# Designing a Minibinder Against a Pichia CoA-Binding Domain-Containing Protein

The target is a CoA-binding domain-containing protein from Pichia.

Target sequence: MFFAPGRKYAVLGASTNRGKFGNKILRWYINHKLPVKPINPSAEEVEGVKAYPTLNKYIEDLSISDEPIGVSVVTPPQVSFEMFKEVLEKRNADKIASIWFQPGSFDSKVVKYVIEKLGVSKDSVISNNDCILVSGEGKLRDEI

Starting binder, 75 residues: DEEVEELLQELLEFMREVFDEYGDEDDIDEKFDVFYNFQRAVKKFASSMSPEEKMEEMIEIVEELLEEFLEKKRQ

Folding the sequences together gives this model.
Amino acid sequence: MFFAPGRKYAVLGASTNRGKFGNKILRWYINHKLPVKPINPSAEEVEGVKAYPTLNKYIEDLSISDEPIGVSVVTPPQVSFEMFKEVLEKRNADKIASIWFQPGSFDSKVVKYVIEKLGVSKDSVISNNDCILVSGEGKLRDEI
Amino acid sequence: DEEVEELLQELLEFMREVFDEYGDEDDIDEKFDVFYNFQRAVKKFASSMSPEEKMEEMIEIVEELLEEFLEKKRQ
Repeated sequence: MFFAPGRKYAVLGASTNRGKFGNKILRWYINHKLPVKPINPSAEEVEGVKAYPTLNKYIEDLSISDEPIGVSVVTPPQVSFEMFKEVLEKRNADKIASIWFQPGSFDSKVVKYVIEKLGVSKDSVISNNDCILVSGEGKLRDEI
Repeated sequence: DEEVEELLQELLEFMREVFDEYGDEDDIDEKFDVFYNFQRAVKKFASSMSPEEKMEEMIEIVEELLEEFLEKKRQ
């Protein structure tokens, strides 16, 4: 399951450009009242929400009582792979509960990596080209 | 319907194969847009449509979307 009650989220590849899907997906989370942070290497905020340059920086800001996060991925496969590699290197693997790879953001290498090395349950990784902007509301309803 | 869901998954995989061959690896929005428009259209199918009608329409939509994508690549 990608969603869970009380889970916080990140959008890896959030953009300040409202024409990009990274921005549209961030706005989707905001509109559905889900706690979310944009991950962007240079922006200080996106759509009025504080941005973090990496997943690790966001994870380090979580309180000890926060559950592991869900990540929507909107970056090319190599960028996605390097980000999750950094998460593992910083020993933050147990802070990732679920991953939704948006269309175009994954290949077999990165999907295998997050399951086998990062240890995210296969049932909590979406890599079937399902799009959150279409299926997200229904999946949110079914899982929460 | 199981047949409709199976065709949906086959068409998604077919589009991915086209993008692997003809798409720009770094242009995620280009690929995302095609997947998004297809899935949005399928979501809007009337409940009165038969599985056969849904499958026929899905194939037509994919053909149109991929023709537009490939046409842009030739320019």

Every structure and outcome described here is computed by a structure prediction model; none has been tested at the bench.

## Helix 1 and the first turns of helix 2

The first step makes two substitutions in the binder: L to H at position 12 and F to L at position 35. L12, on helix 1, only grazes the target's N128 and N129. F35, on helix 2, lies against the target's P103 and N129. Together the changes are predicted to impair binding severely, and the starting design remains the current lead. The model no longer places the binder with confidence, so there are no new contacts to read. One likely factor is the lost aromatic ring at 35: leucine is still hydrophobic, but it lacks phenylalanine's flat face. The histidine may also contribute, and this pair cannot separate them.

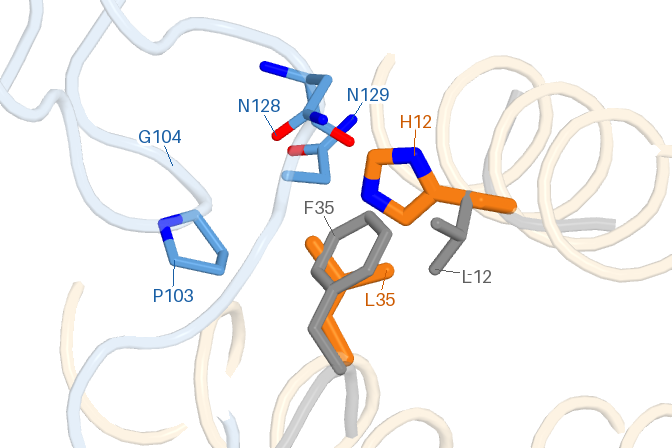
Binder substitutions F35L and L12H laid onto the earlier design's pose, with the old side chains gray, the new ones orange and target residues P103, G104, N128 and N129 blue. Only one of the repeated predictions is pictured each time, with dashes for its possible hydrogen bonds; the text follows the consensus of the predictions, so the two can differ.

The next step substitutes D to L at position 26 and I to E at position 28. D26 sits in the loop before helix 2 and makes slight contact with the target's P76. I28, at the start of that helix, packs against V74, T75, G104 and S105 of the target. The pair is expected to hurt binding badly, so the lead does not change. Again the binder has no reliable predicted placement. A probable reason is that glutamate brings a negative charge to a spot where isoleucine made nonpolar contact, though the share due to D26L is unknown.

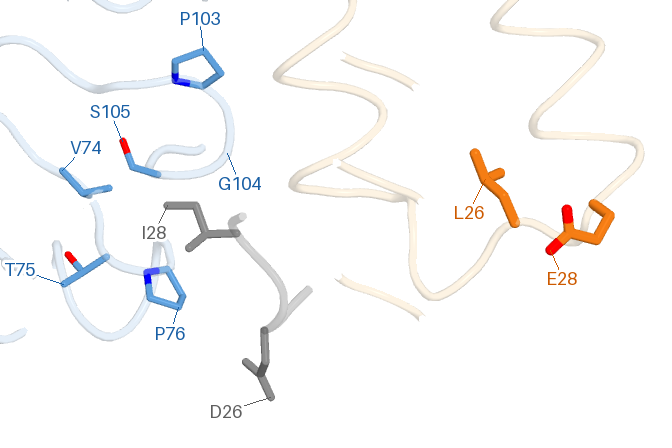
Binder substitutions I28E and D26L laid onto the earlier design's pose, with target residues V74, T75, P76, P103, G104 and S105.

In the third step, L becomes S at position 12 and Q becomes Y at position 39. L12 is the same lightly touching helix 1 residue as before. Q39, further along helix 2, hydrogen-bonds through its side chain to the target's backbone at N129 and C131, and rests on V134. The model predicts a large loss of binding, and the starting design stays in front. The variant's position on the target is too uncertain to list contacts. Tyrosine is much bulkier than glutamine and may not fit the space at 39, but the simultaneous loss of leucine at 12 leaves that unproven.

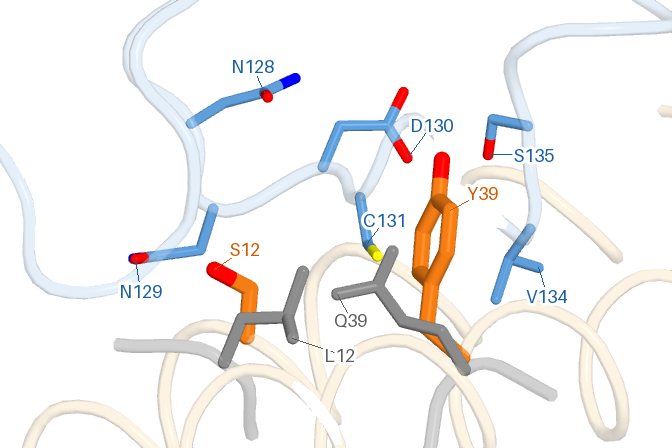
Binder substitutions Q39Y and L12S laid onto the earlier design's pose, with target residues N128, N129, D130, C131, V134 and S135.

The fourth step pairs L to I at position 12 with Y to A at position 36. Y36 is a central helix 2 residue whose side chain packs on the target's F21, C131, L133 and V134. This combination, too, is predicted to impair binding by a wide margin; neither substitution is kept. No trustworthy arrangement at the interface emerges. The likelier cause is at 36, where alanine removes the whole aromatic ring and most of the side chain's reach, while leucine to isoleucine is a modest change at a lightly used position.

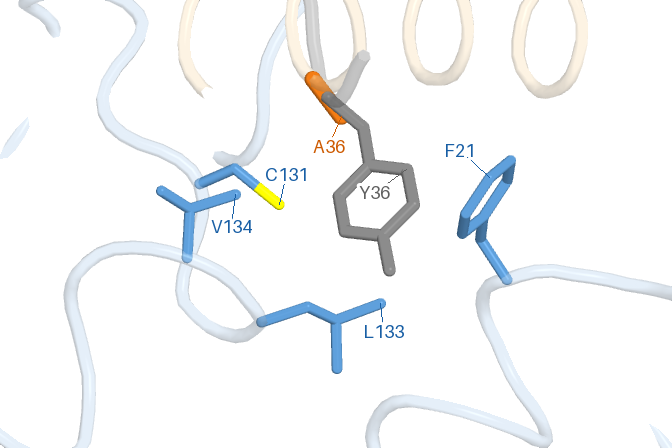
Binder substitution Y36A, with target residues F21, C131, L133 and V134.

The fifth step changes I to L at position 28 and F to M at position 32. I28 has the contacts given above. F32, one turn along helix 2, packs on a broad set of target residues: F21, I25, Q102, P103, C131 and L133. This time the pair is predicted to improve binding, and both substitutions are carried forward in the new lead. L28 now packs on T75, P76 and G104, while M32 meets F21, V74 and Q102. Y36 also loses its contact with C131. Both positions remain hydrophobic, but the contact list does not grow, so it does not explain the gain. Nor can the gain be assigned to one substitution.

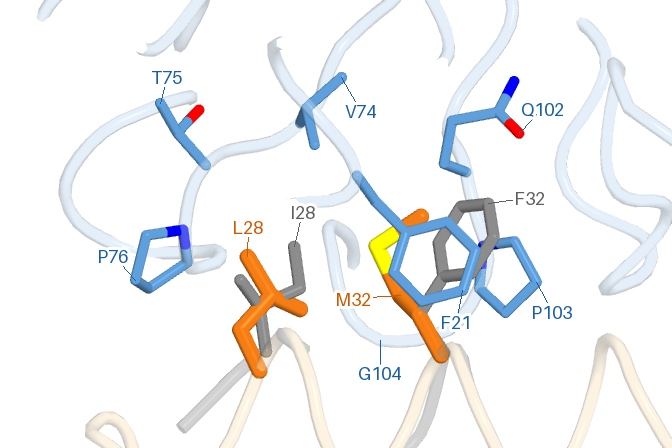
Binder substitutions F32M and I28L, with target residues F21, V74, T75, P76, Q102, P103 and G104.

## Around the target's K20 and F21

The next step, built on that lead, substitutes D to S at position 29 and K to R at position 43. D29, on helix 2, packs on the target's K20 and F21, and its side chain hydrogen-bonds to the backbone of F21. K43, near the far end of the same interface, makes only light contact with V134. The outcome is a large predicted loss, and the lead stands. The binding pose becomes unreliable. Serine is smaller and uncharged, so losing the negative charge beside K20 is a plausible reason; lysine to arginine at least preserves the positive charge at 43.

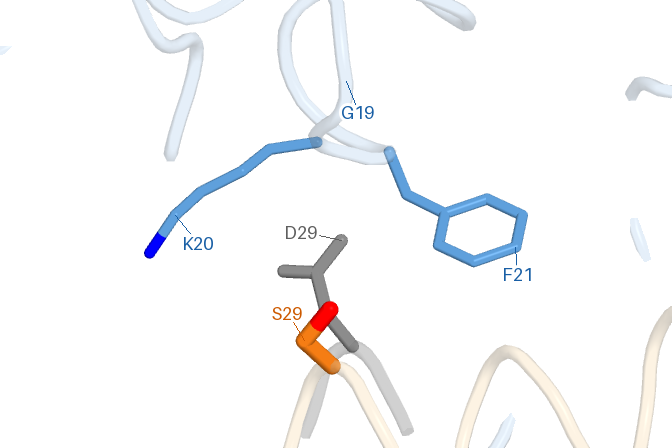
Binder substitution D29S, with target residues G19, K20 and F21.

Position 29 changes again in the following step, from D to Q, together with E to M at position 25. E25 is a loop residue resting on the target's P76, and D29 still has the contacts just described. Binding is expected to suffer greatly, leaving the lead as it was. The model cannot settle on a dependable pose. Glutamine is polar, as aspartate is, but carries no charge, which again fits a need for a negative group near K20. The methionine at 25 is a second possible cause.

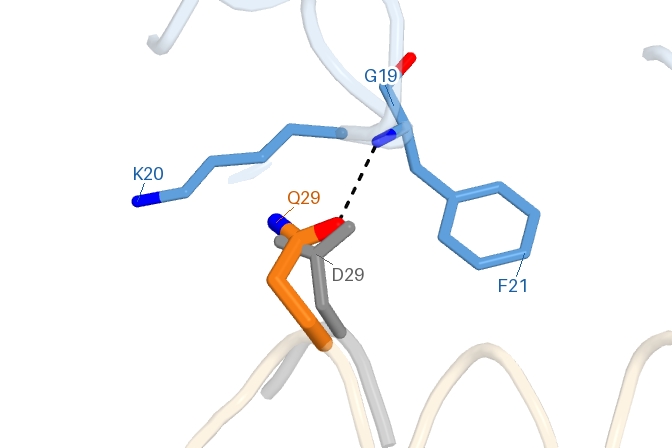
Binder substitution D29Q, with target residues G19, K20 and F21.

Another step combines L to M at position 28 with D to K at position 29. L28 packs on the target's T75, P76 and G104, next door to the aspartate's contacts with K20 and F21. The pair is predicted to weaken binding drastically, and it is not adopted. Confidence in the docked arrangement is lost. Lysine at 29 would put a positive charge near the target's own positive K20, a likely source of repulsion. Leucine to methionine is the milder change, though its effect is not isolated.

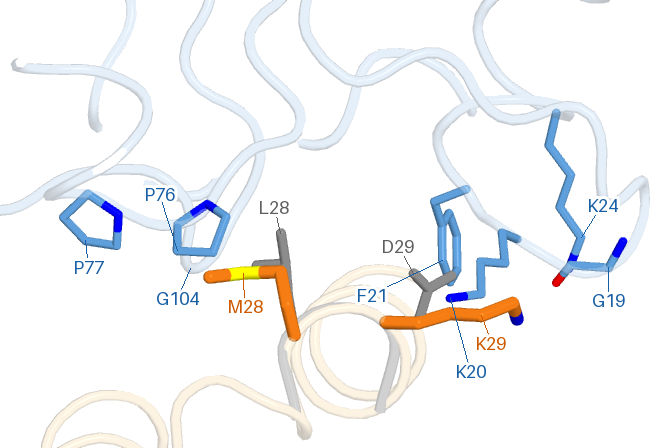
Binder substitutions L28M and D29K laid onto the earlier design's pose, with target residues G19, K20, F21, K24, P76, P77 and G104.

## The target's 128–134 stretch

Helix 1 returns in the next step, with L to K at position 12 alongside R to L at position 40. L12 touches only the target's N128, and lightly; R40, on helix 2, has an equally slight contact with V134. Here the model expects binding to improve, so both substitutions join the lead. K12 gains a side-chain hydrogen bond to the backbone of N128 and a salt bridge with D130, while L40 still just brushes V134. The new pairing of opposite charges at 12 is the most visible likely reason, but the contribution of R40L is untested on its own.

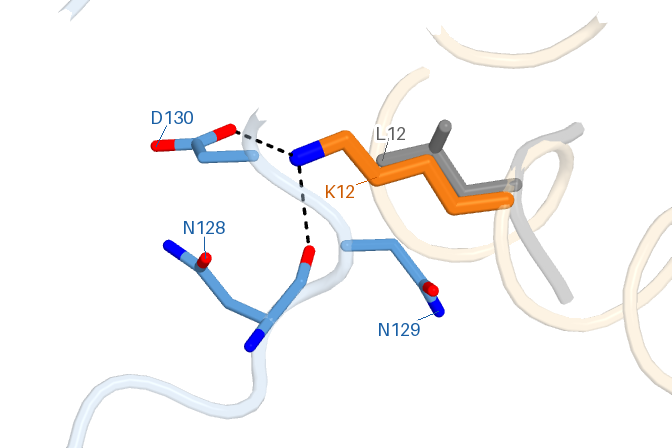
Binder substitution L12K, with target residues N128, N129 and D130.

The step after that substitutes D to S at position 29 and F to L at position 35. In the current lead, D29 packs on the target's K20 and hydrogen-bonds to the F21 backbone, and F35 packs on P103 and N129. The double change is predicted to be strongly damaging, and the lead is unchanged. No interface can be read with confidence. Both substitutions have appeared before, each in a losing pair with a different partner. Loss of charge at 29 and of the aromatic ring at 35 are both reasonable suspects.

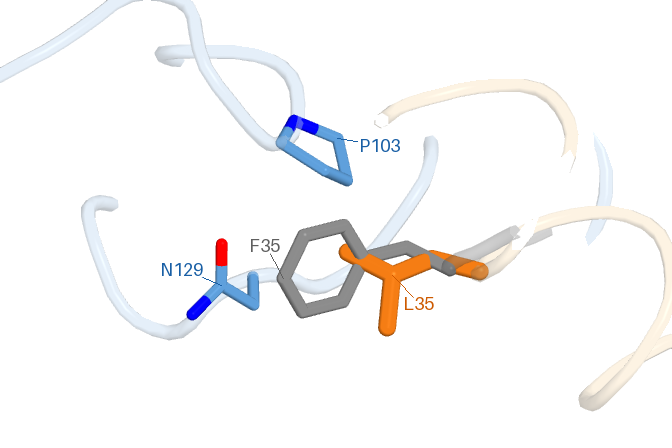
Binder substitution F35L, with target residues P103 and N129.

Next, E becomes I at position 25 and Y becomes K at position 36. E25 packs on the target's P76; Y36 packs on F21, C131, L133 and V134. Predicted binding falls far below the lead, which is retained. This variant does have a readable pose. I25 has no lasting contact, yet K36 still reaches all four of tyrosine's neighbors. D29 gains a salt bridge with K20, and Q39 gains hydrogen bonds to D130 and S135 but loses the one to the N129 backbone; K12 loses its bond to the N128 backbone. Contact counts therefore hide the problem. A likely one is that lysine places a charge, not an aromatic ring, among largely nonpolar neighbors.

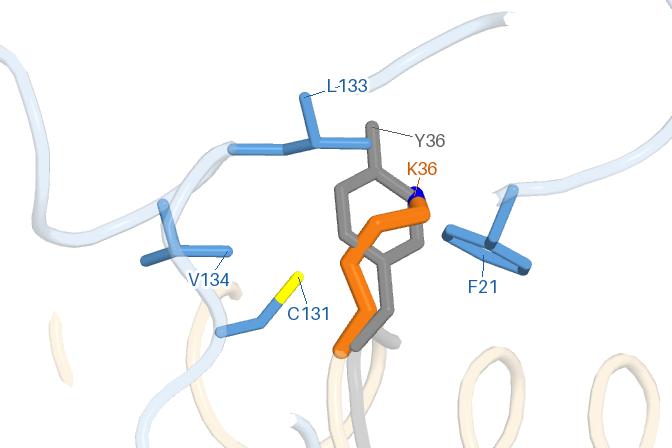
Binder substitution Y36K, with target residues F21, C131, L133 and V134.

The following step pairs Y to T at position 36 with Q to E at position 39. Y36 has the same four neighbors, while Q39 hydrogen-bonds to the backbone of the target's N129 and C131 and packs on D130 and V134. The model again predicts a severe loss, and the lead holds. T36 keeps only F21. E39 retains the C131 backbone bond and its packing but loses the bond at N129, and its negative charge lies close to that of D130. L40 gains packing on V134. The smaller, ring-free residue at 36 and the like charges at 39 may both contribute.

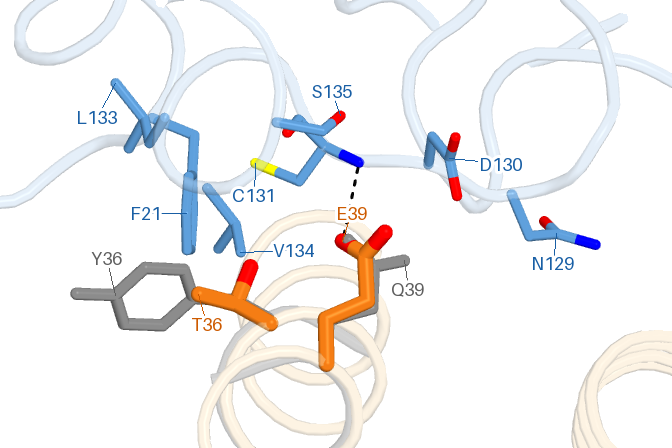
Binder substitutions Q39E and Y36T, with target residues F21, N129, D130, C131, L133, V134 and S135.

Glycine enters at two places in the next step: D to G at position 20 and Q to G at position 39. D20, on helix 1, has no steady contact with the target; Q39 has the hydrogen bonds and packing just given. The result is a large predicted drop, so neither glycine is kept. G39 only skims V134, although L40 now packs there and L28 adds V74. G20 still touches nothing consistently. The lost Q39 contacts might seem to explain the drop, but glycine is also flexible and can loosen a helix at either site, so the cause remains open.

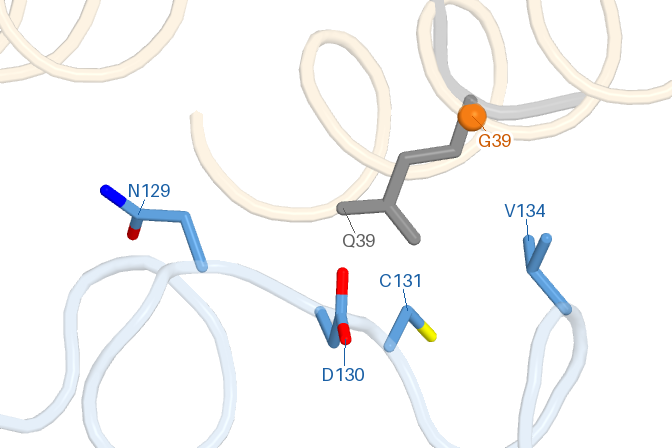
Binder substitution Q39G, with target residues N129, D130, C131 and V134.

A further step substitutes K to L at position 12 and D to W at position 29. K12 holds the salt bridge with the target's D130 and the bond to the N128 backbone; D29 packs on K20 and bonds to the F21 backbone. Together they are expected to hurt binding heavily, and the lead keeps both original residues. The binder's placement is no longer dependable. Leucine gives up the positive charge facing D130, and tryptophan replaces a small negative residue with a large uncharged one. Either loss could matter.

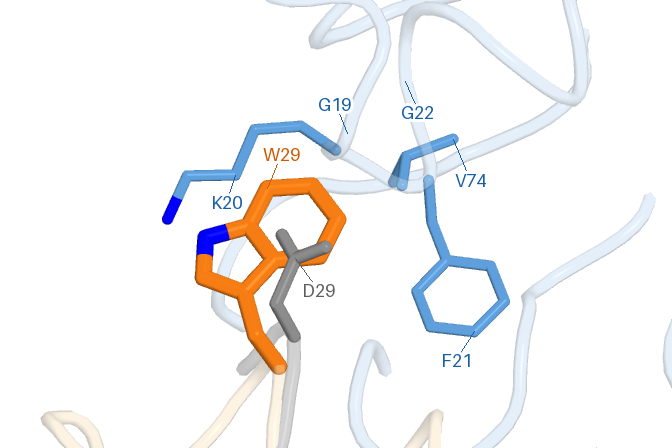
Binder substitution D29W, with target residues G19, K20, F21, G22 and V74.

Q to G at position 39 appears once more, now with R to A at position 16. R16, on helix 1, has no steady target contact, and Q39 is as described before. This pair is predicted to improve binding, and both substitutions enter the lead. A16 lightly touches N129, G39 only skims V134, and L40 packs on V134. The same glycine therefore sits in a losing pair with D20G and a winning pair with R16A, so its lost hydrogen bonds are not decisive here. The contacts do not show why the pairs differ so sharply.

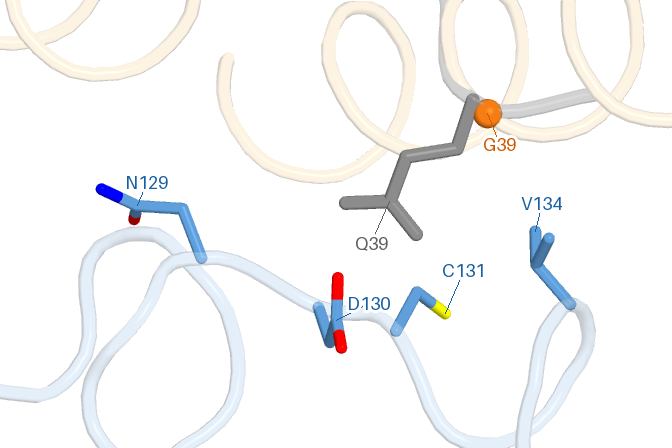
Binder substitution Q39G, with target residues N129, D130, C131 and V134.

## The loop near P76 and helix 3

This step changes E to P at position 25 and E to K at position 64. E25 now makes only slight contact with the target's P76, and E64, on helix 3, has no steady contact. The model predicts essentially no change in binding, and the lead is left as it was. P25 brushes P76 and P77, while K64 remains clear of the target. L28 gains V74 and S105, D29 gains a salt bridge with K20, and Y36 loses C131. The near-neutral result fits two positions that contribute little direct contact.

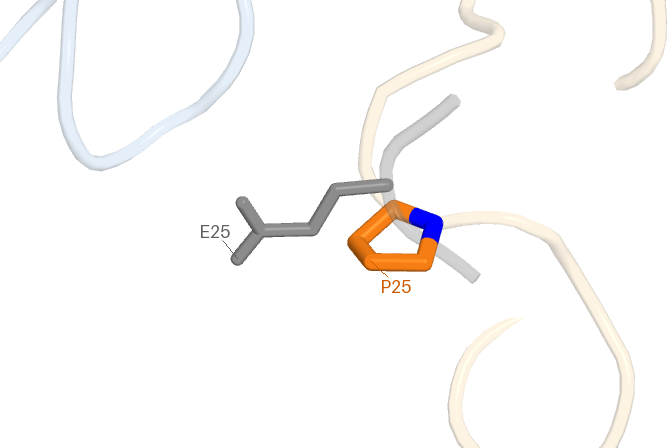
Binder substitution E25P, where no target residue is close enough to be drawn.

## The overall best design

The best design is the lead carrying L12K, R16A, I28L, F32M, Q39G and R40L. It is predicted to bind far better than the starting design, with a confidently modelled interface.

Final binder: DEEVEELLQELKEFMAEVFDEYGDEDDLDEKMDVFYNFGLAVKKFASSMSPEEKMEEMIEIVEELLEEFLEKKRQ

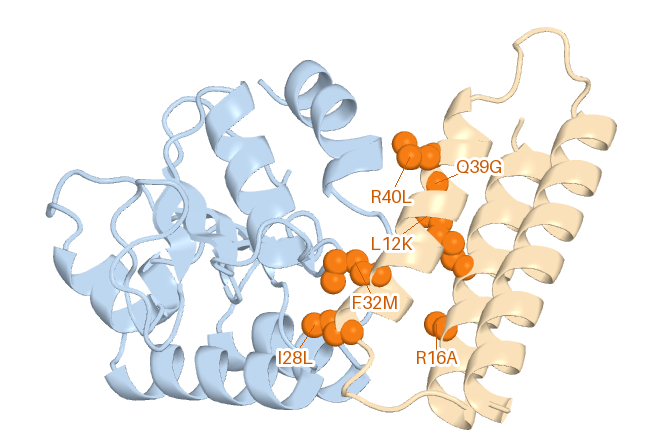
The whole final complex, with the target pale blue, the binder pale orange and the side chains that differ from the start shown as orange spheres.

## What this target wants from a binder

The predictions favor a binder whose helix 2 carries most of the interface, with helix 1 adding a polar anchor. At 29, they favor aspartate beside the target's K20 and F21: serine, glutamine, lysine and tryptophan all appear in heavily losing pairs, and all lack its negative charge. At 36, they favor tyrosine against F21, C131, L133 and V134; alanine, lysine and threonine all fare badly in combination. Phenylalanine at 35 looks similarly valuable against P103 and N129, since leucine loses in two different pairs.

Positions 28 and 32 suit hydrophobic side chains, with leucine and methionine the favored pair; a charge at 28 looks risky. At 12, lysine can meet D130 and the N128 backbone, though its benefit was never separated from that of R40L. Leucine at 40 can pack on V134.

Position 39 calls for more caution. Glycine is tolerated beside R16A but not beside D20G, while bulky tyrosine and negative glutamate both sit in losing pairs. Position 25 seems to offer little direct gain. Above all, the predictions favor keeping the aspartate and the aromatic residues of helix 2, matching charge near K20 and D130, and not judging a substitution by its number of contacts alone.